The starting design is a 116-residue nanobody, modeled against an ABM domain-containing protein from unclassified Acidobacteriota.

Nanobody sequence: QVQLVESGGGLVQPRGSLRLSCAASGFTSSIKVMSWYRQAPGKEREMVSTIFFLSGIKNYSDSVKGRFTISRDNAKNTVYLHMNSLKPEDTAVYYCNALTPSSQPWGQGTQVTVSS

Target sequence: MFVRKVTTLLKPNSISKFSRLMEQEVIPMLRKQDGFQDELTFFDPSEDGVTGISLWDKASNAEIYSRETYPAVLEKLAVLIEGTPKVDTYETLNSTFHKSATTLAAVA

Predicted starting complex, target first:
Amino acid sequence: MFVRKVTTLLKPNSISKFSRLMEQEVIPMLRKQDGFQDELTFFDPSEDGVTGISLWDKASNAEIYSRETYPAVLEKLAVLIEGTPKVDTYETLNSTFHKSATTLAAVA
Amino acid sequence: QVQLVESGGGLVQPRGSLRLSCAASGFTSSIKVMSWYRQAPGKEREMVSTIFFLSGIKNYSDSVKGRFTISRDNAKNTVYLHMNSLKPEDTAVYYCNALTPSSQPWGQGTQVTVSS
């Protein structure tokens, strides 16, 4: 499994609007992507920032999403966020979300 | 690859004005977002302003809102930061950042010094 992590700050008082936009527009777009597995979006209530973690079956599908669909997702979010979102990617070592056995092969 | 070069920094008096430039080169058509950040000595780098290329939405930190303006010249692949009503607190190295599908390159920075 391949992990795509996005971290960003939100404009003041935007958590509820962000959650609705994710649920109503962004998550439906993600569900249509080849290789999409899961999405977890969370925040610390004492902070202004949010983190979104998307899980993909393999890196190439996450790369296609990043190139072809994420720009449109980013533009939907632009009215709610401050700054440039930070995007990081990872190979999965262990997971209970989906097909956790496949993570043992990807140490490097 | 995308390379970014900042210019236009310098020494300026309080309440003065300055224009910073961030010139992009390389695969510039891949750029989706450009931002200005700044870092004062001993502090973390902080966001100043951002422009989203598709929508044209512009964001500003509260500390610069009303004083700074971000703009873009697509023909020159350049983003500007117009700084007005400068304060000593604006003294920092200003960095340009871009977001592409595959990378988030930074420029080398340009020094802005607002003397008291």
């Amino acid at each position: 499994m391949f992990v795509r992590k996005v971290t960003t700050l939100l404009k003041p008082n935007s958590i509820s609007k962000f959650s609705r936009l994710m649920e109503q527009e962004v998550i439906p777009m993600l569900r249509k992507q080849d290789g999409f597995q899961d999405e977890l979006t969370f925040f610390d209530p004492s902070e202004d920032g949010v983190t979104g973690i998307s899980l993909w079956d393999k890196a190439s599908n996450a790369e296609i999403y990043s190139r072809e669909t994420y720009p449109a997702v980013l533009e939907k979010l632009a009215v709610l966020i401050e700054g440039t979102p930070k995007v990081d990617t990872y190979e999965t070592l262990n997971s209970t979300f989906h097909k956790s056995a496949t993570t043992l092969a990807a140490v490097a | 690859q995308v390379q970014l070069v900042e210019s236009g920094g310098g020494l300026v008096q309080p309440r003065g004005s300055l224009r910073l430039s961030c010139a992009a080169s390389g695969f510039t058509s891949s750029i989706k977002v450009m931002s200005w950040y700044r870092q004062a000595p001993g502090k973390e780098r902080e966001m100043v302003s951002t422009i989203f290329f598709l929508s044209g939405i512009k964001n500003y930190s509260d500390s610069v809102k009303g004083r700074f303006t971000i703009s873009r010249d697509n023909a020159k692949n350049t983003v500007y930061l117009h700084m007005n009503s400068l304060k000593p607190e604006d003294t920092a190295v200003y960095y340009c950042n871009a977001l592409t599908p595959s990378s988030q390159p930074w420029g080398q920075g340009t020094q802005v010094t607002v003397s008291s």

Residues are numbered sequentially along each chain, not by an antibody scheme. The binder's CDR1 and CDR2 loops lie against a target helix, with Lys32, Val33 and Phe52 covering target Pro71, Leu74 and Ala78. Binder Ser35, Tyr37 and Gln104 hydrogen-bond to the target stretch from Thr84 to Val87, and Pro101 of CDR3 rests against target Arg67. All structures and binding effects here are computed estimates, untested by experiment.

Each candidate mutates the working design, meaning the best binder so far, and is compared with it.

Is the Phe53 to Asn variant predicted to be a stronger binder?

Result: No, it is predicted to be much weaker. Phe53 in CDR2 only grazes target Glu75, yet with Asn the binder cannot be placed reliably. Direct contacts do not explain this; the aromatic ring may support the loop's shape.

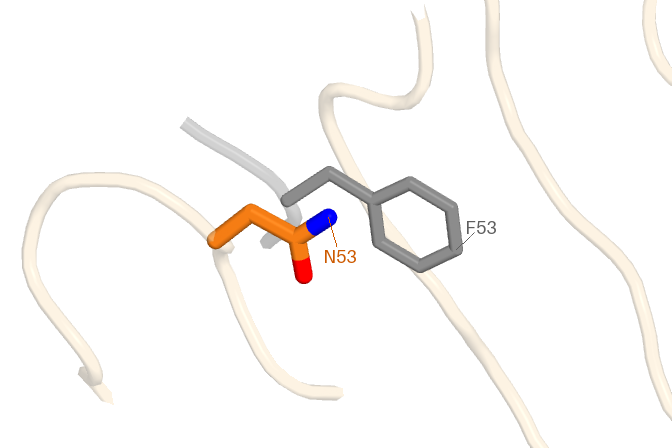
Phe53 to Asn is shown with the old side chain gray and the new one orange; target residues, blue in close-ups, are too distant to appear here. Only one of the repeated predictions is pictured each time, with dashes for its possible hydrogen bonds; some don't hold up in repeat predictions, and the text doesn't count them.

Does the variant with Leu54 to Asn and Gln104 to Lys lose predicted affinity?

Result: Yes, the predicted loss is large. Binder Leu54 lies against target Glu75 and bonds to it through its backbone, while Gln104 in CDR3 bonds to the backbone of target Pro85 and Val87. The candidate has no dependable binding position, and this pair alone cannot show which mutation is responsible.

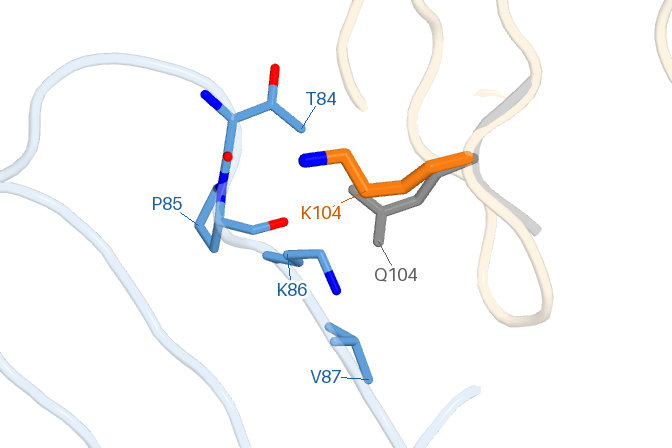
Gln104 to Lys is overlaid on the earlier pose, beside target Thr84 through Val87.

Does Leu54 to Asn alone render the binder less effective in the model?

Result: Yes, modeled binding is far less effective. The binder's placement is again uncertain, so this mutation is damaging even with Gln104 intact. Leucine's nonpolar contact with the stem of target Glu75 may be something polar Asn cannot replace.

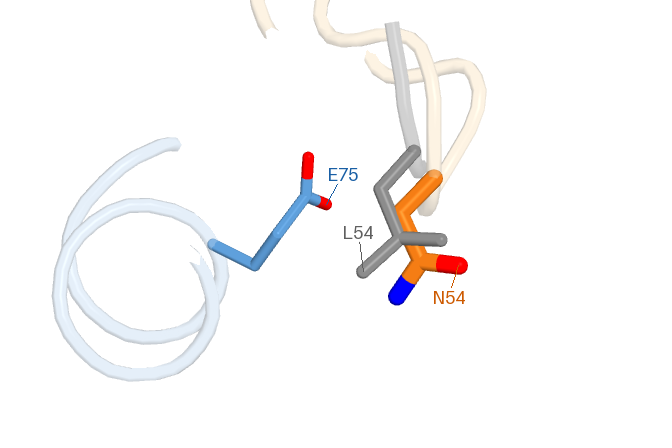
Leu54 to Asn is shown beside target Glu75.

Is the Lys32 to Tyr variant expected to bind more strongly?

Result: Yes, it is expected to bind much more strongly, and it becomes the working design. In CDR1, Lys32 rests only on target Pro71. Tyr keeps that contact, adds target Tyr70 and hydrogen-bonds to the backbone of target Ser66. A broad ring with a polar tip seems to suit this helix face. Target Thr84 also exchanges its contact with binder Leu99 for one with Asn97.

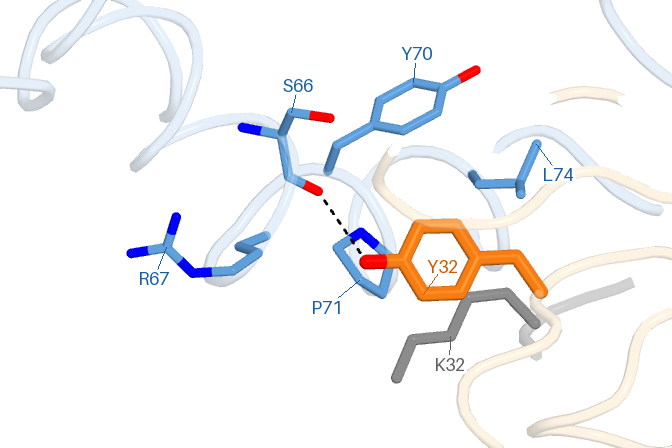
Lys32 to Tyr is shown among target Ser66, Tyr70 and Pro71.

Does combining Tyr32 to Asp with Ser55 to Lys cost predicted affinity?

Result: No, predicted affinity rises, and both mutations carry forward. Binder Asp32 gives up the ring's contacts and only skims target Pro71 and Leu74. In CDR2, Lys55 keeps the backbone bond to target Glu75 and replaces serine's side-chain bond with packing, while binder Leu54 reaches target Ala72. A positive charge near the glutamate may help, but neither mutation is tested alone.

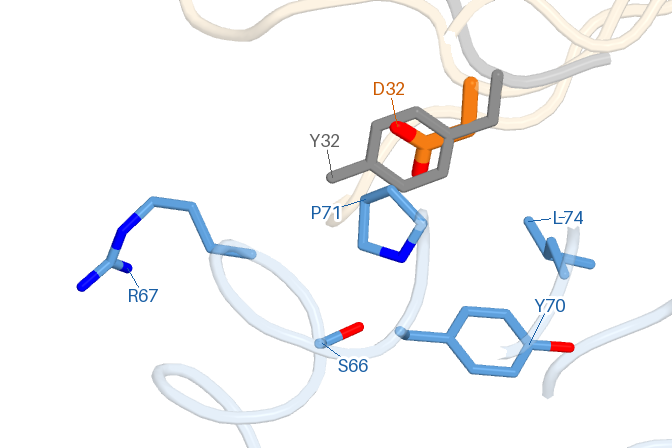
Tyr32 to Asp is shown near target Tyr70, Pro71 and Leu74.

Do Asp32 to Tyr and Val33 to Met make modeled binding less effective?

Result: No, it is predicted to be about equally effective, so the working design stays. Binder Tyr32 regains the helix contacts and bonds to target Ser66. Met33 keeps valine's contacts with target Leu74 and Thr84 and adds Pro85, but binder Ser35 loses its bond to the target Thr84 backbone. The gains and the loss may cancel.

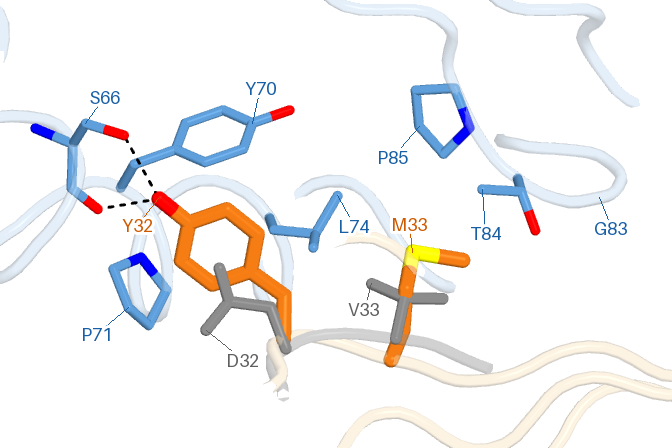
Asp32 to Tyr and Val33 to Met are shown with target Ser66, Leu74, Thr84 and Pro85.

Is the Gln104 to Thr variant a stronger binder in the model?

Result: No, it is predicted to bind about as well, and Gln stays. Binder Gln104 bonds to the backbone of target Pro85 and Val87 and touches Lys86, whereas the shorter Thr scarcely reaches them. These contacts apparently contribute little.

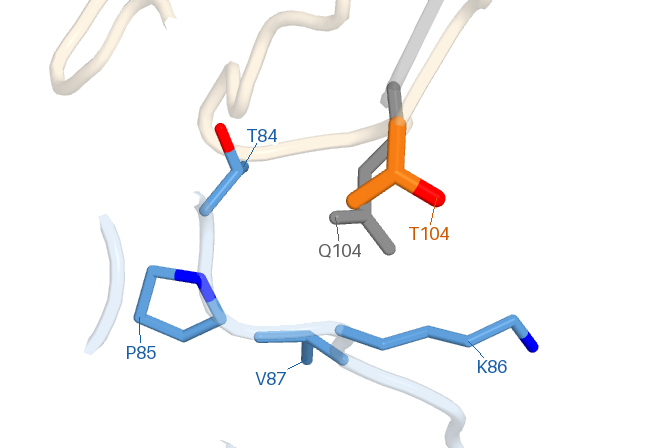
Gln104 to Thr is shown beside target Pro85, Lys86 and Val87.

Does the variant with Ile57 to Thr, Ala98 to Trp and Leu99 to Ile lose predicted affinity?

Result: Yes, predicted affinity falls sharply. Binder Thr57 swaps packing against target Glu75 for a hydrogen bond. In CDR3, Trp98 hardly meets the target, like Ala before it, while Ile99 extends leucine's contact with target Val87 to Tyr70, Thr84 and Pro85. However, binder Asn97 loses both its bond and its packing with target Thr84. The new shapes may distort CDR3; added contacts need not mean a better fit.

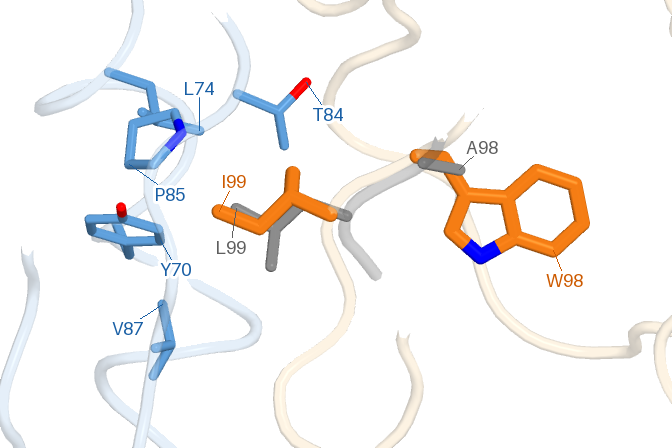
Leu99 to Ile and Ala98 to Trp are shown with target Tyr70, Thr84, Pro85 and Val87.

Does Thr50 to Leu render the binder less effective in the model?

Result: Yes, modeled binding is much less effective. Either side chain at this CDR2 position touches target Gly83. With Leu, though, binder Ser35 loses its bond to the target Thr84 backbone, and binder Asn97 and Leu99 lose packing against target Thr84 and Val87, respectively. The larger residue probably pushes this close-fitting stretch away.

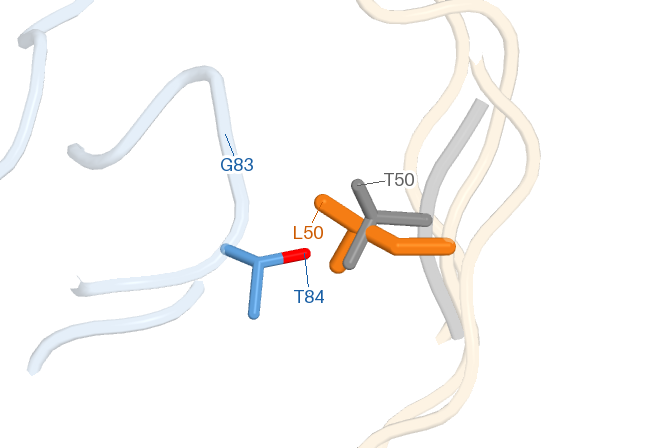
Thr50 to Leu is shown against target Gly83 and Thr84.

Do Asp32 to Glu, Thr50 to Trp and Ile57 to Arg give a stronger predicted binder?

Result: No, it is predicted to be far weaker. Before the change, binder Asp32 makes little contact, Thr50 meets target Gly83, and Ile57 covers target Glu75 and Ala78. Afterward, no convincing arrangement emerges. Crowding by Trp50 would agree with the Leu result, although the other mutations may contribute.

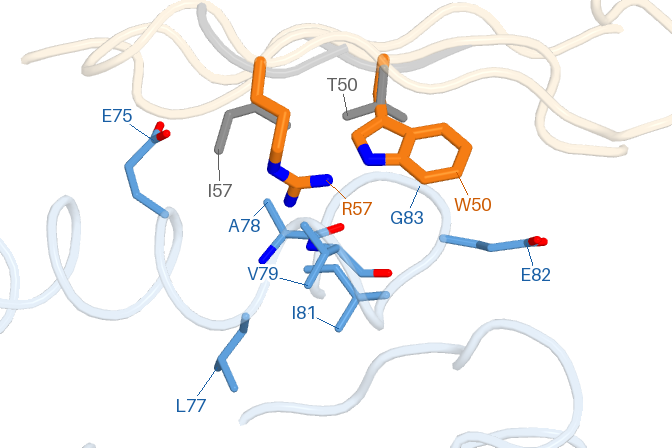
Ile57 to Arg and Thr50 to Trp are overlaid on the earlier pose, near target Glu75, Ala78 and Gly83.

Does the variant with Ser29 to Asp, Asp32 to Tyr and Thr100 to Ala lose predicted affinity?

Result: No, it gains predicted affinity and becomes the working design. In CDR1, Ser29 has no lasting contact, but negatively charged Asp forms a salt bridge with target Arg67. Binder Tyr32 replaces aspartate's faint contact with bonds to target Ser66 and packing across Tyr70, Pro71 and Leu74. Binder position 100 has no steady partner either way. The CDR1 contacts plausibly explain the gain, but the credit cannot be divided.

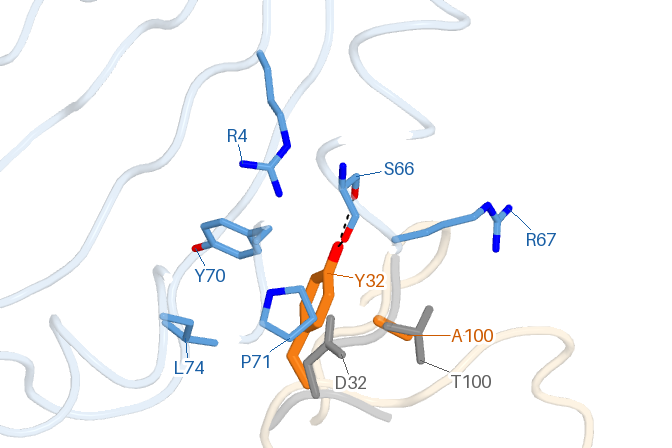
Asp32 to Tyr and Thr100 to Ala are shown with target Ser66, Arg67, Tyr70 and Pro71.

Do Tyr32 to Arg, Gly56 to Asp and Leu99 to Thr make modeled binding less effective?

Result: Yes, it is predicted to be far less effective. The candidate removes the ring lying on the target helix and the leucine touching target Pro85 and Val87, and it cannot be positioned reliably. Binder Arg32 might repel target Arg67, and binder Gly56, though lacking a steady contact, may help CDR2 turn.

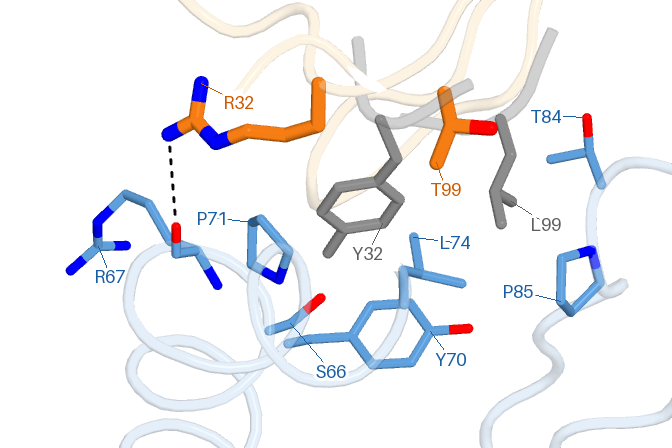
Tyr32 to Arg and Leu99 to Thr are shown with target Arg67, Tyr70, Pro71 and Pro85.

Is the variant with Asp29 to Glu and Pro101 to Trp expected to bind more strongly?

Result: No, weaker binding is expected. Binder Glu29 keeps the charge but loses the salt bridge to target Arg67, suggesting that geometry matters too. Binder Trp101 lies against that same arginine, as Pro does, and its bulk could also disturb the pairing. Binder Tyr32 loses a bond to target Ser66 as well.

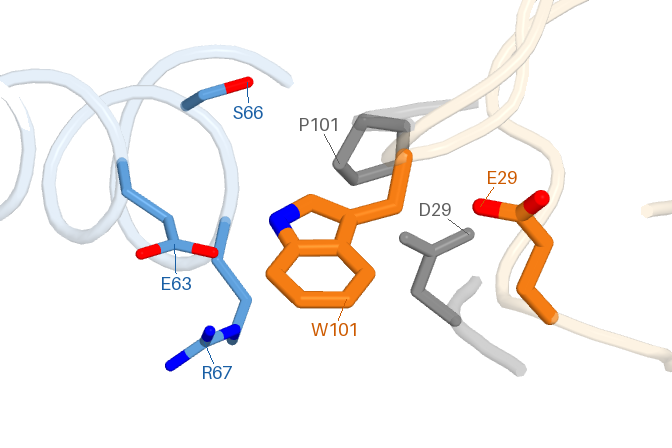
Pro101 to Trp and Asp29 to Glu are shown with target Glu63, Ser66 and Arg67.

Does combining Ser35 to Leu, Phe52 to Ser and Leu99 to Asp cost predicted affinity?

Result: Yes, the predicted cost is large, and the binder finds no clear position. Leu35 cannot make serine's side-chain bonds to target Thr84. Binder Ser52 lacks the ring that covers target Leu74, Ala78 and Ile81, and binder Asp99 would put a charge beside nonpolar target Pro85 and Val87. Any of these could be responsible.

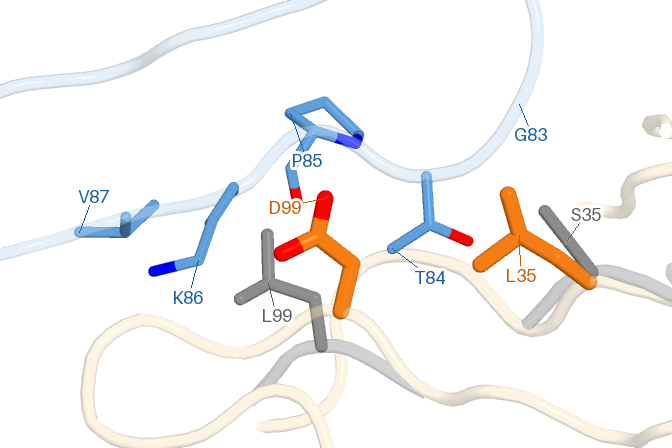
Leu99 to Asp and Ser35 to Leu are overlaid on the earlier pose, beside target Gly83 through Val87.

Do Leu54 to Tyr and Pro101 to Tyr render the binder less effective in the model?

Result: Yes, modeled binding is less effective. Binder Tyr54 keeps leucine's contacts with target Pro71, Ala72 and Glu75, and binder Tyr101 touches target Ser66 as well as Arg67. Yet the binder's Asp29 salt bridge disappears, and its Tyr32 loses a bond to target Ser66 and contact with Leu74. As with Trp, a large ring at position 101 may unsettle CDR1, though neither is tested alone.

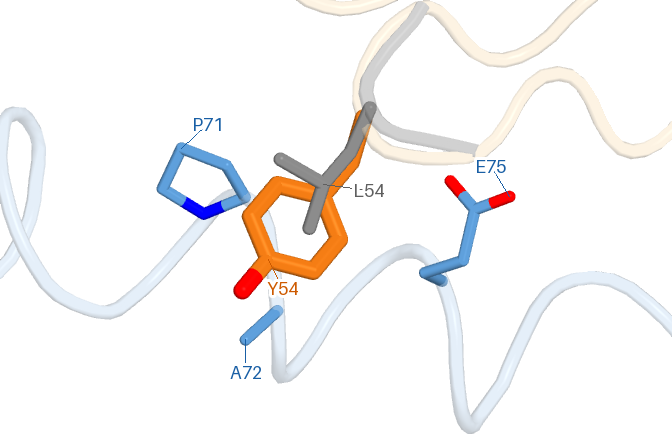
Leu54 to Tyr is shown with target Pro71, Ala72 and Glu75.

Is the variant with Ser35 to Asn, Thr50 to Tyr and Ile57 to Phe predicted to bind more strongly?

Result: No, it is predicted to bind much more weakly, with no trustworthy placement. Each mutation enlarges a binder residue at the interface: Ser35 bonds to target Thr84, Thr50 brushes target Gly83 and Thr84, and Ile57 rests on target Glu75 and Ala78. Crowding near the target loop is again a plausible cause.

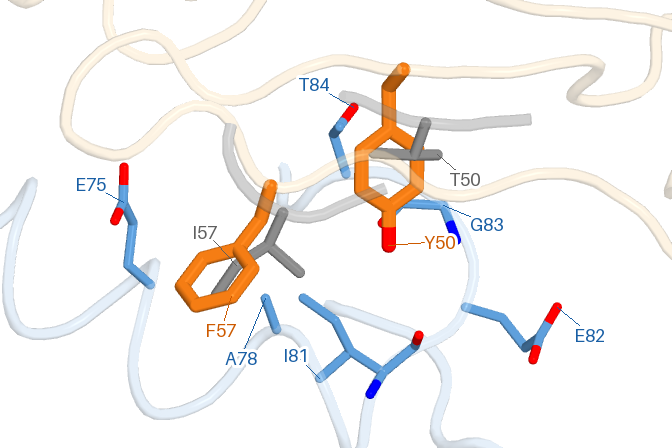
Thr50 to Tyr and Ile57 to Phe are shown with target Glu75, Ala78, Gly83 and Thr84.

Does the variant with Asp29 to Val, Tyr32 to Phe and Ile57 to Ser lose predicted affinity?

Result: Yes, predicted affinity is lost. Binder Val29 cannot form the salt bridge to target Arg67. Binder Phe32 still touches target Ser66 and Pro71, but lacks the bonding hydroxyl and no longer covers target Tyr70 and Leu74. Binder Ser57 trades packing for a bond to target Glu75. New CDR2 backbone bonds to that glutamate apparently fail to offset the combined losses.

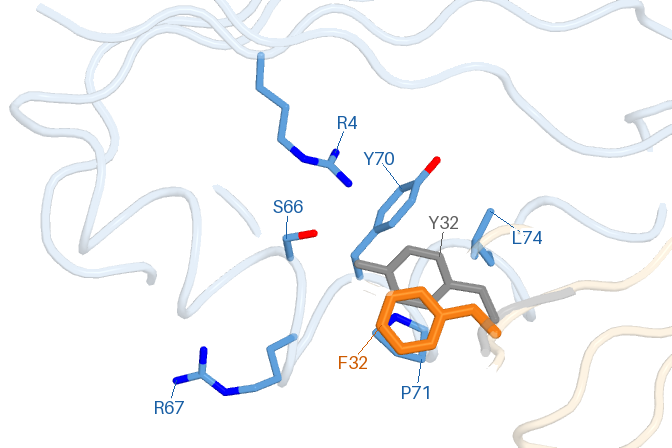
Tyr32 to Phe is shown with target Ser66, Tyr70, Pro71 and Leu74.

The best design overall differs from the start by Ser29 to Asp, Lys32 to Tyr, Ser55 to Lys and Thr100 to Ala. It is predicted to bind far better than the starting design, and its interface is modeled with confidence.

Final sequence: QVQLVESGGGLVQPRGSLRLSCAASGFTDSIYVMSWYRQAPGKEREMVSTIFFLKGIKNYSDSVKGRFTISRDNAKNTVYLHMNSLKPEDTAVYYCNALAPSSQPWGQGTQVTVSS

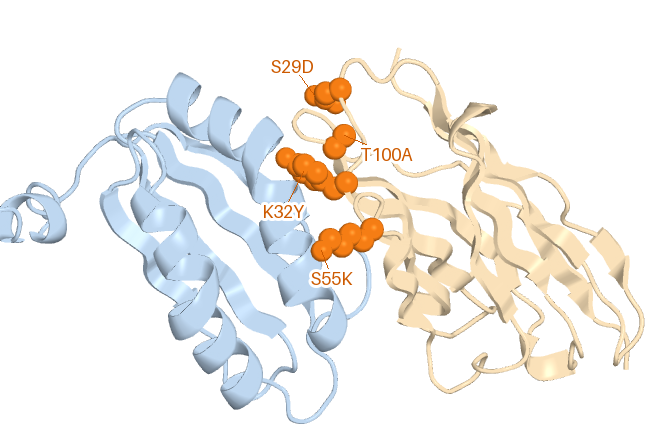
The whole final complex is shown with the target pale blue, the binder pale orange and the side chains that differ from the start as orange spheres.

Along the target helix, the predictions favor Tyr at binder position 32, with its ring on target Tyr70 and Pro71 and its hydroxyl toward Ser66. This is the only gain traced to a single mutation, although Asp32 also does well when paired with Lys55. The favored combination includes binder Asp29 opposite target Arg67 and binder Lys55 beside target Glu75. It keeps nonpolar Phe52, Leu54 and Ile57 in CDR2, along with Phe53 despite its slight contact.

Around target Gly83 and Thr84, the predictions favor small polar residues at binder positions 35 and 50, with the hydrogen bonds from binder Tyr37 and Asn97 preserved and Leu99 against target Pro85 and Val87. Binder position 104 tolerates either Gln or Thr. The predictions argue most directly against extra bulk at binder position 50 and Asn at 53 or 54. From combined mutations only, they also disfavor large rings at 98 or 101 and polar replacements at 57 or 99.